The target is the predicted bacterial N-acetyltransferase YhbS, with this sequence: MIIIKSNDIHLIEILAWLEREERESGEGFNCNHEIIRDSLQKGEVFCAVAGTEVVGFVVHNRKSVGASIDILEVKPEHRRRGIGKLLALDAIKRLFASGAEFITVECAPRRSEPFWRDLGFLPTGEPRRSIWENPRLILVDEG

We start from this minibinder: NERYRRRLVAALRRGESPEAIAALLREFLEAGVTIDDLIELLAEALRAVPDRSDLLRDAMAVAFYYNPPYRQFYRHLYRWWRSRRYFRQ

Structure prediction before any mutation:
Amino acid sequence: MIIIKSNDIHLIEILAWLEREERESGEGFNCNHEIIRDSLQKGEVFCAVAGTEVVGFVVHNRKSVGASIDILEVKPEHRRRGIGKLLALDAIKRLFASGAEFITVECAPRRSEPFWRDLGFLPTGEPRRSIWENPRLILVDEG
Amino acid sequence: NERYRRRLVAALRRGESPEAIAALLREFLEAGVTIDDLIELLAEALRAVPDRSDLLRDAMAVAFYYNPPYRQFYRHLYRWWRSRRYFRQ
Repeated sequence: MIIIKSNDIHLIEILAWLEREERESGEGFNCNHEIIRDSLQKGEVFCAVAGTEVVGFVVHNRKSVGASIDILEVKPEHRRRGIGKLLALDAIKRLFASGAEFITVECAPRRSEPFWRDLGFLPTGEPRRSIWENPRLILVDEG
Repeated sequence: NERYRRRLVAALRRGESPEAIAALLREFLEAGVTIDDLIELLAEALRAVPDRSDLLRDAMAVAFYYNPPYRQFYRHLYRWWRSRRYFRQ
């Protein structure tokens, strides 16, 4: 299993995979297809590949000072093998190496919060806007 | 966010009090500005008005350090401020 920058062939597989999950679960990322495509063109989509199969991917967004990790997904049949952690650690390392001074995440679904907390992310301390708001976490690069 | 940036830069250029600038920073958060967007605004403002760095630091403390609900928020801002690569340490 390797982590590599996604190409157009990976994108087709990712989008087909997400469409299948949306149909089966009734959940999905409505306009995420355009966001993922735009992010890929910026070099901000990376995937975990086992043989020729995409088994997980991460989408991030680099700004002037900081970055966010916007999507992290692992195929259901490949979960519980540490692929999500490897994708996250690789993204964090790459973003900080590029000069990002912090990384934010939104925990959607909320149950993903322990995953990010275990990686050192902490609550932002922002005032709450709604009880429906997903947790937002931050990791500051201290060098 | 461009309007927030212009208001912050103007207040810094005028040398407004730390309390006045702190009120402005709190207004941004109440309007929904996130910590990541606030840090981007702070960095832009420092680039535009670099000789007002101490004033902005003091305003951040007035806005957040001395306001208990914002202490964790301030901790992240201060860690960023201390370590910021944007202005080279």

Every structure and effect we discuss comes from a computer prediction of the complex, and none from a measurement.

Our first design carries p.Glu40Leu/p.Trp80Phe. The binder's Glu40, in helix 3, lies against target Ser64 and Val65 and hydrogen-bonds to the backbone of Val65 and Gly66. Its Trp80, in helix 5, touches target Val65 and hydrogen-bonds to Glu101. Predicted affinity decreases sharply, and the binder can no longer be placed reliably. Neither new side chain can form hydrogen bonds, which may be the cause, but we cannot separate the two substitutions.

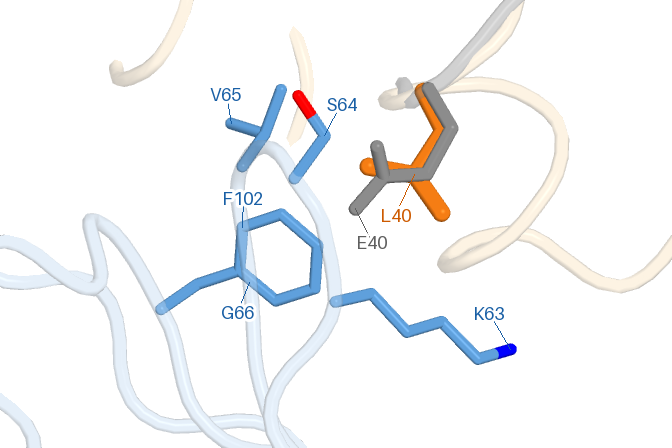
Here p.Glu40Leu is overlaid on the earlier pose, with the old side chain gray, the new one orange, and target Lys63 to Gly66 and Phe102 blue. Only one of the repeated predictions is pictured each time, with dashes for its possible hydrogen bonds; a bond that most other predictions lack is treated as absent in the text.

Now take p.His76Phe. In binder helix 5, His76 rests against target Leu122, Thr124 and Ile138 and hydrogen-bonds to the backbone of Pro123. The substitution is predicted to destabilize the complex greatly. Phenylalanine reaches target Ile138 and Val140, but the backbone bond disappears, as does the bond from binder Trp80 to target Glu101. Exposed backbone here probably needs a polar partner.

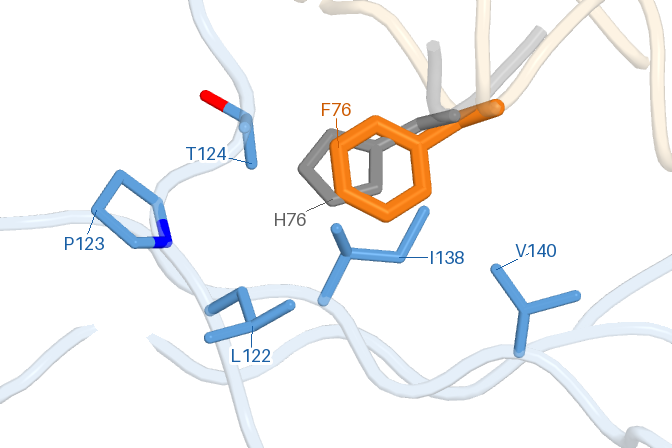
We see p.His76Phe beside target Leu122, Pro123, Thr124, Ile138 and Val140.

With p.Asp36Tyr we move to helix 3, where the aspartate touches target Phe102 and Thr104, forms a salt bridge with Arg136, and sits near the similarly charged Glu126. Predicted binding is essentially unchanged, so we keep the starting design. Tyrosine still touches Phe102 and hydrogen-bonds to the target backbone at Asn61, Lys63 and Gly66. These new contacts may simply offset those given up.

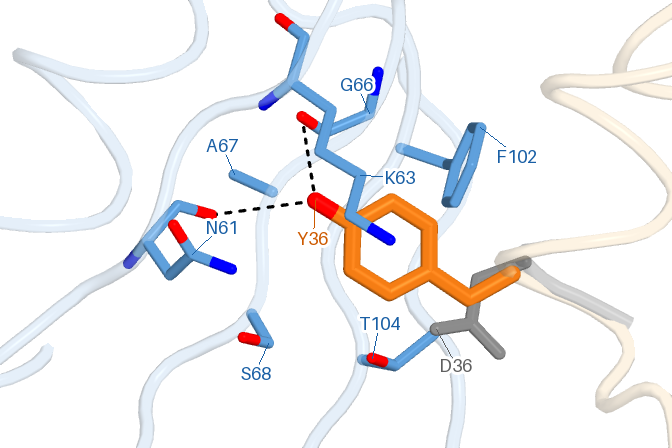
This is p.Asp36Tyr among target Asn61, Lys63, Gly66, Phe102 and Thr104.

Next comes p.Glu40Ala/p.Arg79Lys. Binder Glu40 holds the backbone of the target's Val65 loop, while Arg79, in binder helix 5, forms a salt bridge with target Glu142. The result is a large predicted loss, with no trustworthy arrangement of the complex. Lysine preserves the positive charge whereas alanine removes the hydrogen-bonding group, so position 40 is the likelier cause, though this pair cannot establish it.

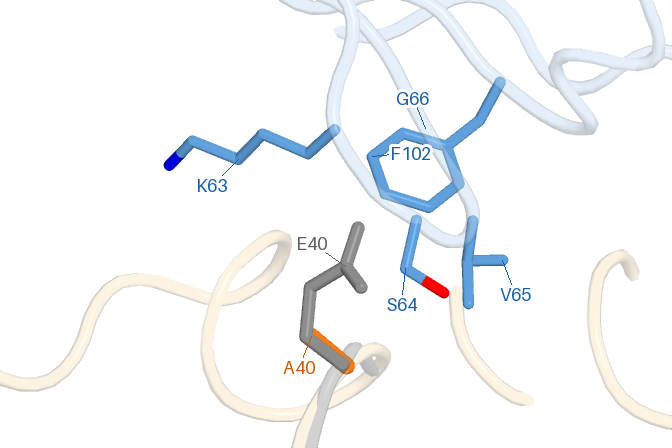
Overlaid on the earlier pose, p.Glu40Ala appears with target Lys63 to Gly66 and Phe102.

In p.Arg84Ile, we replace a helix 5 arginine that only grazes target Glu101. This is expected to reduce affinity greatly. Isoleucine grazes the same residue, so the contacts do not explain the loss. Perhaps the positive charge attracts this acidic part of the target from a distance.

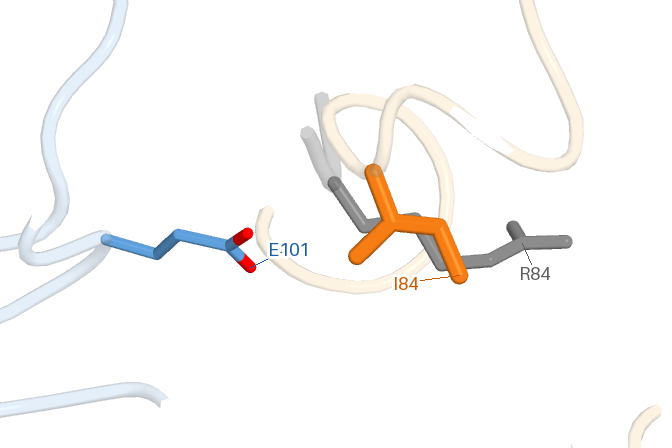
The view shows p.Arg84Ile and target Glu101.

What about p.Arg47Glu? This helix 3 arginine makes only a glancing contact with target Ser64. Predicted binding is strongly reduced. The glutamate finds no lasting partner, and the contacts offer little explanation. One possibility is longer-range repulsion from the target's acidic residues.

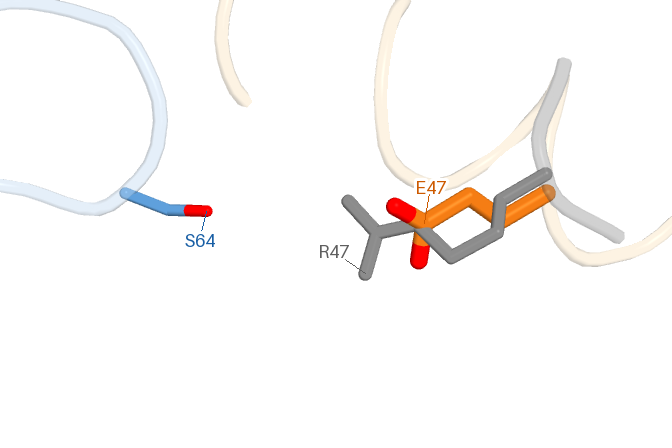
Target Ser64 is drawn alongside p.Arg47Glu.

With p.Arg47His, the same arginine at the edge of target Ser64 becomes a shorter, mostly neutral residue. Predicted affinity stays about level, and the substitution is not retained. Histidine has no persistent target contact either. This suggests that the trouble with glutamate lies in adding negative charge more than in losing arginine.

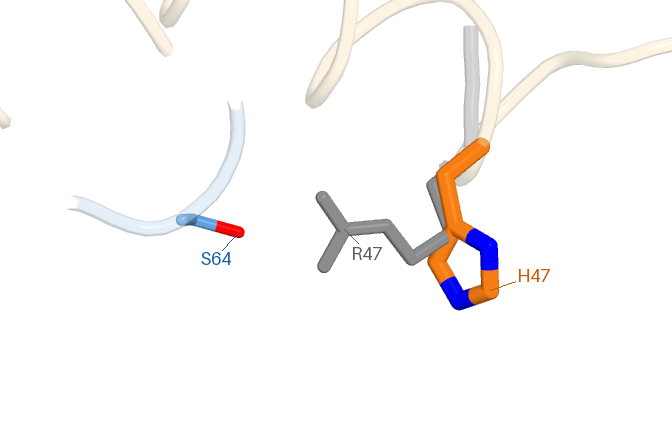
Here we have p.Arg47His with target Ser64.

The design p.Arg85Pro changes a helix 5 residue that has no consistent contact with the target. Predicted affinity decreases. Proline just brushes target Glu101, which tells us little. It lacks the backbone amide hydrogen that a helix uses, so it may distort this end of helix 5, and the lost charge could also matter.

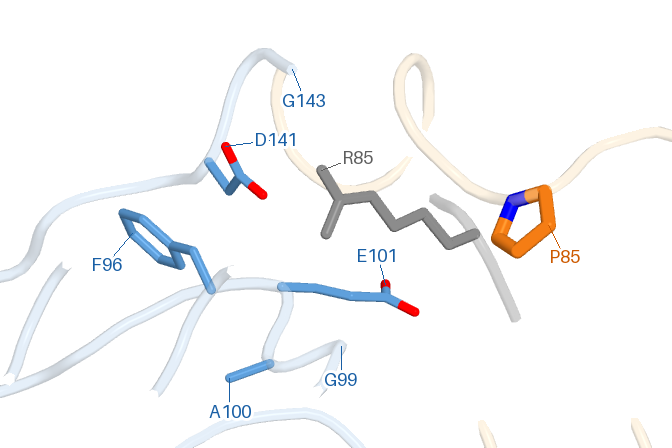
Around p.Arg85Pro are target Phe96, Gly99, Ala100, Glu101, Asp141 and Gly143.

One residue along is p.Tyr86Arg, where the tyrosine lightly touches target Glu101. This substitution is predicted to stabilize the complex, and it gives us a new best design so far. Arg86 hydrogen-bonds to the backbone of target Glu142, and binder Arg84 now forms a salt bridge with target Glu101. A more positive helix end plausibly suits these two acidic neighbors.

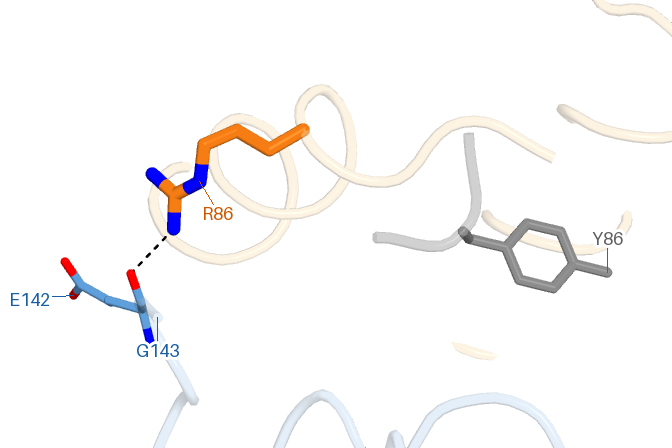
With the old binder overlaid on the new pose, p.Tyr86Arg appears by target Glu142 and Gly143.

Carrying Arg86 forward, we add p.Glu40Phe/p.Arg79Lys. Again, the glutamate bonds to the backbone of target Val65 and Gly66, and the arginine pairs with target Glu142. Predicted binding is reduced. Lys79 keeps that salt bridge and touches target Val140, but Phe40 only skims the loop, and binder Asp37 loses its salt bridge to target Lys63. The missing glutamate again seems the likelier cause, although it is not changed alone.

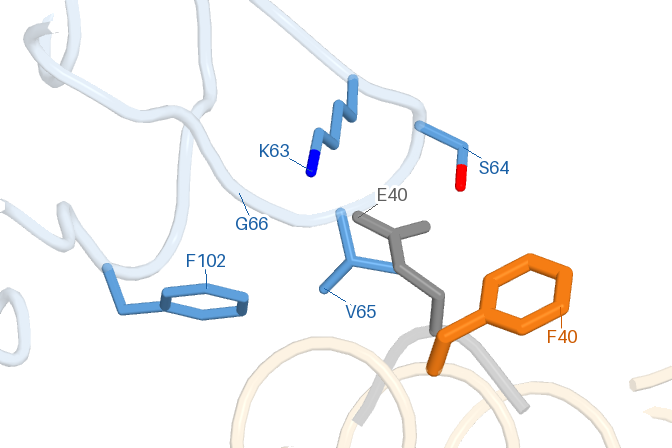
We look at p.Glu40Phe with target Lys63 to Gly66 and Phe102.

Consider p.Asp36Gln/p.Phe73Ser. Binder Asp36 pairs with target Arg136, and Phe73, in binder helix 5, lies over target Gly125 and Glu126. Together they bring a large predicted loss. Gln36 still touches target Phe102 and Thr104 but has no salt bridge, while Ser73 hydrogen-bonds to the target backbone from Thr124 to Glu126. Binder Ile35 also loses contact with target Ile138. The new bonds may not repay the lost nonpolar contact, but either substitution could be responsible.

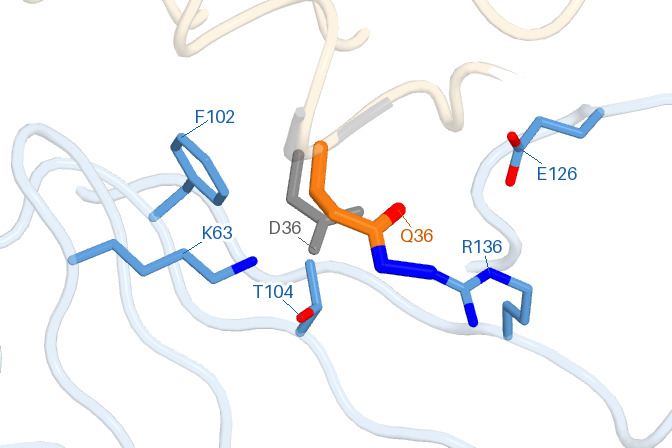
This view places p.Asp36Gln among target Lys63, Phe102, Thr104, Glu126 and Arg136.

In p.Phe73Gly, the ring covering target Gly125 and Glu126 is removed with no other change. Predicted affinity decreases steeply. Glycine scarcely reaches that loop, and binder Ile35 and Tyr70 lose their respective contacts with target Ile138 and Pro127. Bulk here probably supports the surrounding interface, and glycine may loosen the helix as well.

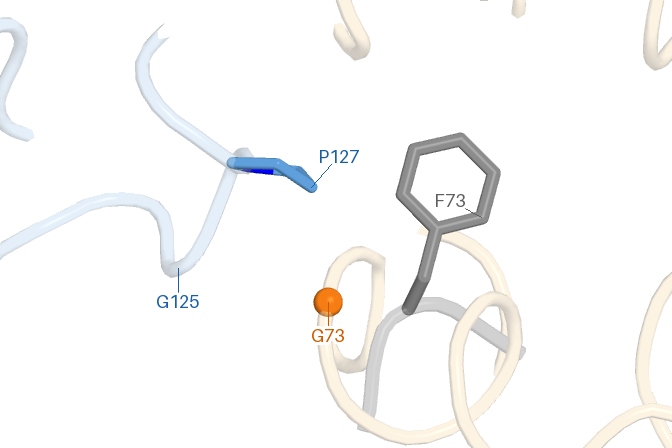
Target Gly125 and Pro127 accompany p.Phe73Gly, with the old binder overlaid on the new pose.

We return to the arginine bordering target Ser64 with p.Arg47Lys. Predicted binding is effectively unchanged, so arginine stays. Lysine makes no sustained target contact. Its tolerance fits the idea that this position accepts positive or neutral residues more readily than a negative one.

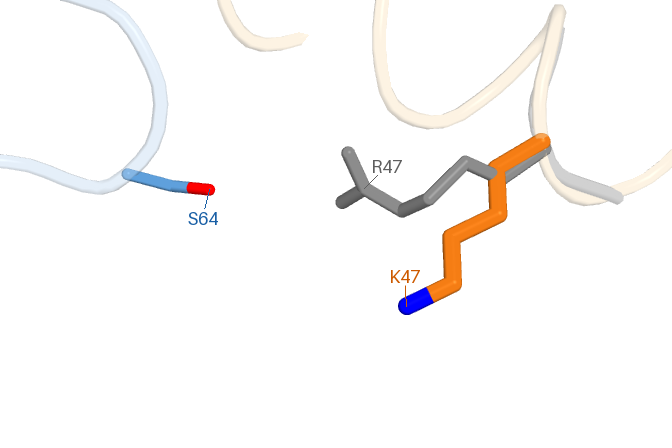
The close-up shows p.Arg47Lys and target Ser64.

Now we have p.Phe73Leu/p.His76Asn. Binder Phe73 covers target Gly125 and Glu126, while binder His76 touches target Leu122, Thr124 and Ile138 and bonds to the Pro123 backbone. The pair is expected to enhance affinity, and both join Arg86 in the best design so far. Leu73 preserves the ring's contacts. Asn76 hydrogen-bonds to the backbone of both Pro123 and Thr124 and still touches Ile138. Elsewhere, binder Asp36 gains a hydrogen bond to target Thr104, and binder Arg79 reaches target Val140. Nonpolar cover alongside a compact polar group seems to suit this loop, but we cannot credit either substitution alone.

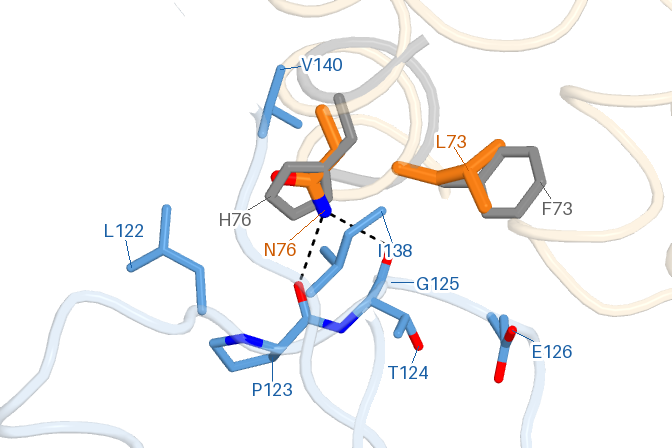
Both p.Phe73Leu and p.His76Asn are drawn with target Leu122 to Glu126, Ile138 and Val140.

On that background comes p.Asp36Ser. The aspartate now touches target Phe102, bonds to Thr104 and pairs with Arg136, while remaining close to Glu126. Predicted affinity increases, making this the best design so far. Serine keeps only the Phe102 contact, and the salt bridge between binder Arg84 and target Glu101 disappears too, so added contacts cannot explain the gain. Relief of repulsion from Glu126 might. Tyrosine and glutamine also remove that charge without a predicted gain, so small size may matter, although both appear in other backgrounds and glutamine comes with a second substitution.

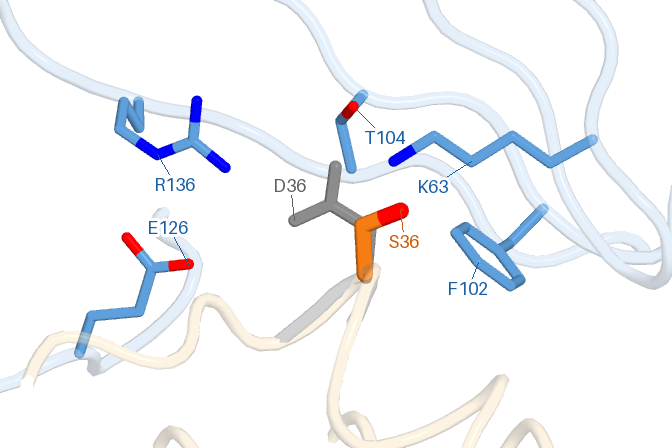
Here p.Asp36Ser is shown with target Lys63, Phe102, Thr104, Glu126 and Arg136.

Keeping Ser36, we turn to p.Arg88His, at the end of helix 5, where the arginine has no regular target partner. Predicted affinity hardly moves, and we leave the substitution behind. Histidine finds no partner either. Binder Trp80 loses contact with target Val65, apparently at little cost.

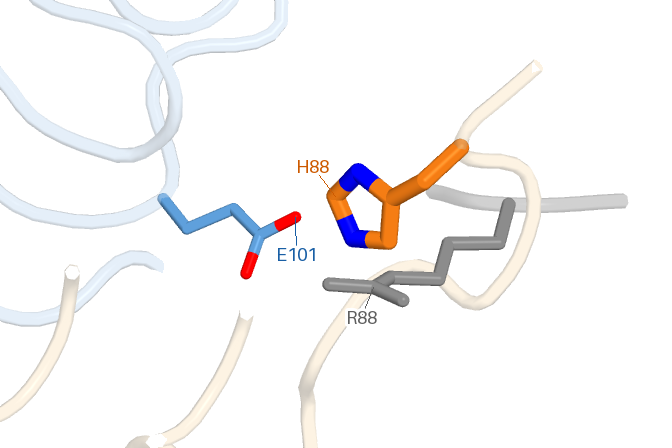
We see p.Arg88His and target Glu101, with the old binder overlaid on the new pose.

In p.Arg88Met, that same unengaged arginine becomes nonpolar. Predicted binding is about the same, and arginine remains. Methionine also makes no lasting contact, so this position probably lies outside the working interface.

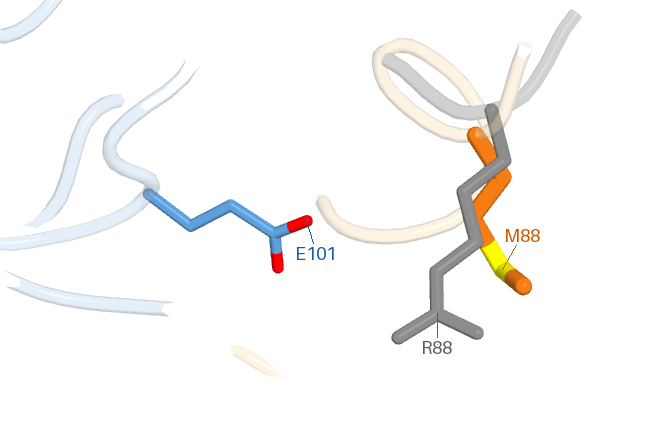
This close-up pairs p.Arg88Met with target Glu101.

The best design overall carries p.Asp36Ser/p.Phe73Leu/p.His76Asn/p.Tyr86Arg, with a confidently modelled interface and a large predicted gain over the start. Its sequence is: NERYRRRLVAALRRGESPEAIAALLREFLEAGVTISDLIELLAEALRAVPDRSDLLRDAMAVAFYYNPPYRQLYRNLYRWWRSRRRFRQ

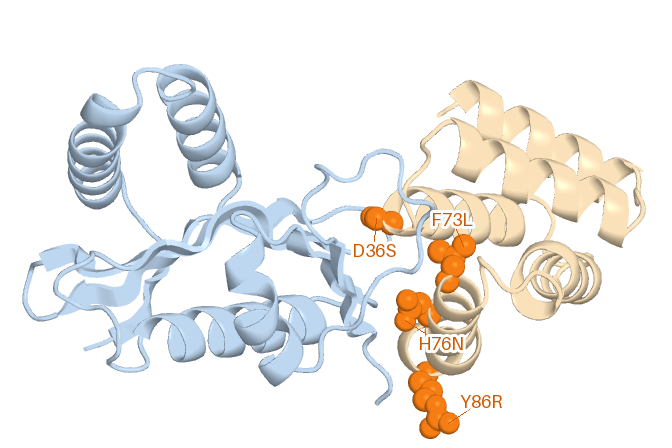
The whole final complex shows the target in pale blue and the binder in pale orange, with side chains that differ from the start as orange spheres.

So what does YhbS want from a binder? The predictions favor polar side chains that meet the exposed backbone of its loops. Binder Glu40 does this at target Val65 and Gly66, and every design replacing it shows a predicted loss, though always with a second substitution. Binder Asn76 does it at target Pro123 and Thr124, alongside a sizable nonpolar residue at binder position 73, such as leucine, covering target Gly125. At binder position 36, next to target Phe102, small neutral serine is favored over aspartate, even at the price of a salt bridge.

The predictions also favor positive charge along helix 5 near target Glu101 and Glu142. Binder Arg79 and Arg82 pair with Glu142 in the final complex, and arginine is preferred over the alternatives seen at positions 84 to 86, although none of those three holds a steady contact in that structure. Binder Ile35, Ile39 and Trp80 supply nonpolar contact, and Asp37 pairs with target Lys63, but their individual contributions remain untested.

The predictions argue against glycine at binder position 73, phenylalanine at 76, glutamate at 47, isoleucine at 84 and proline at 85. Position 88 appears free to vary, but a residue that hardly touches the target is not automatically safe to change.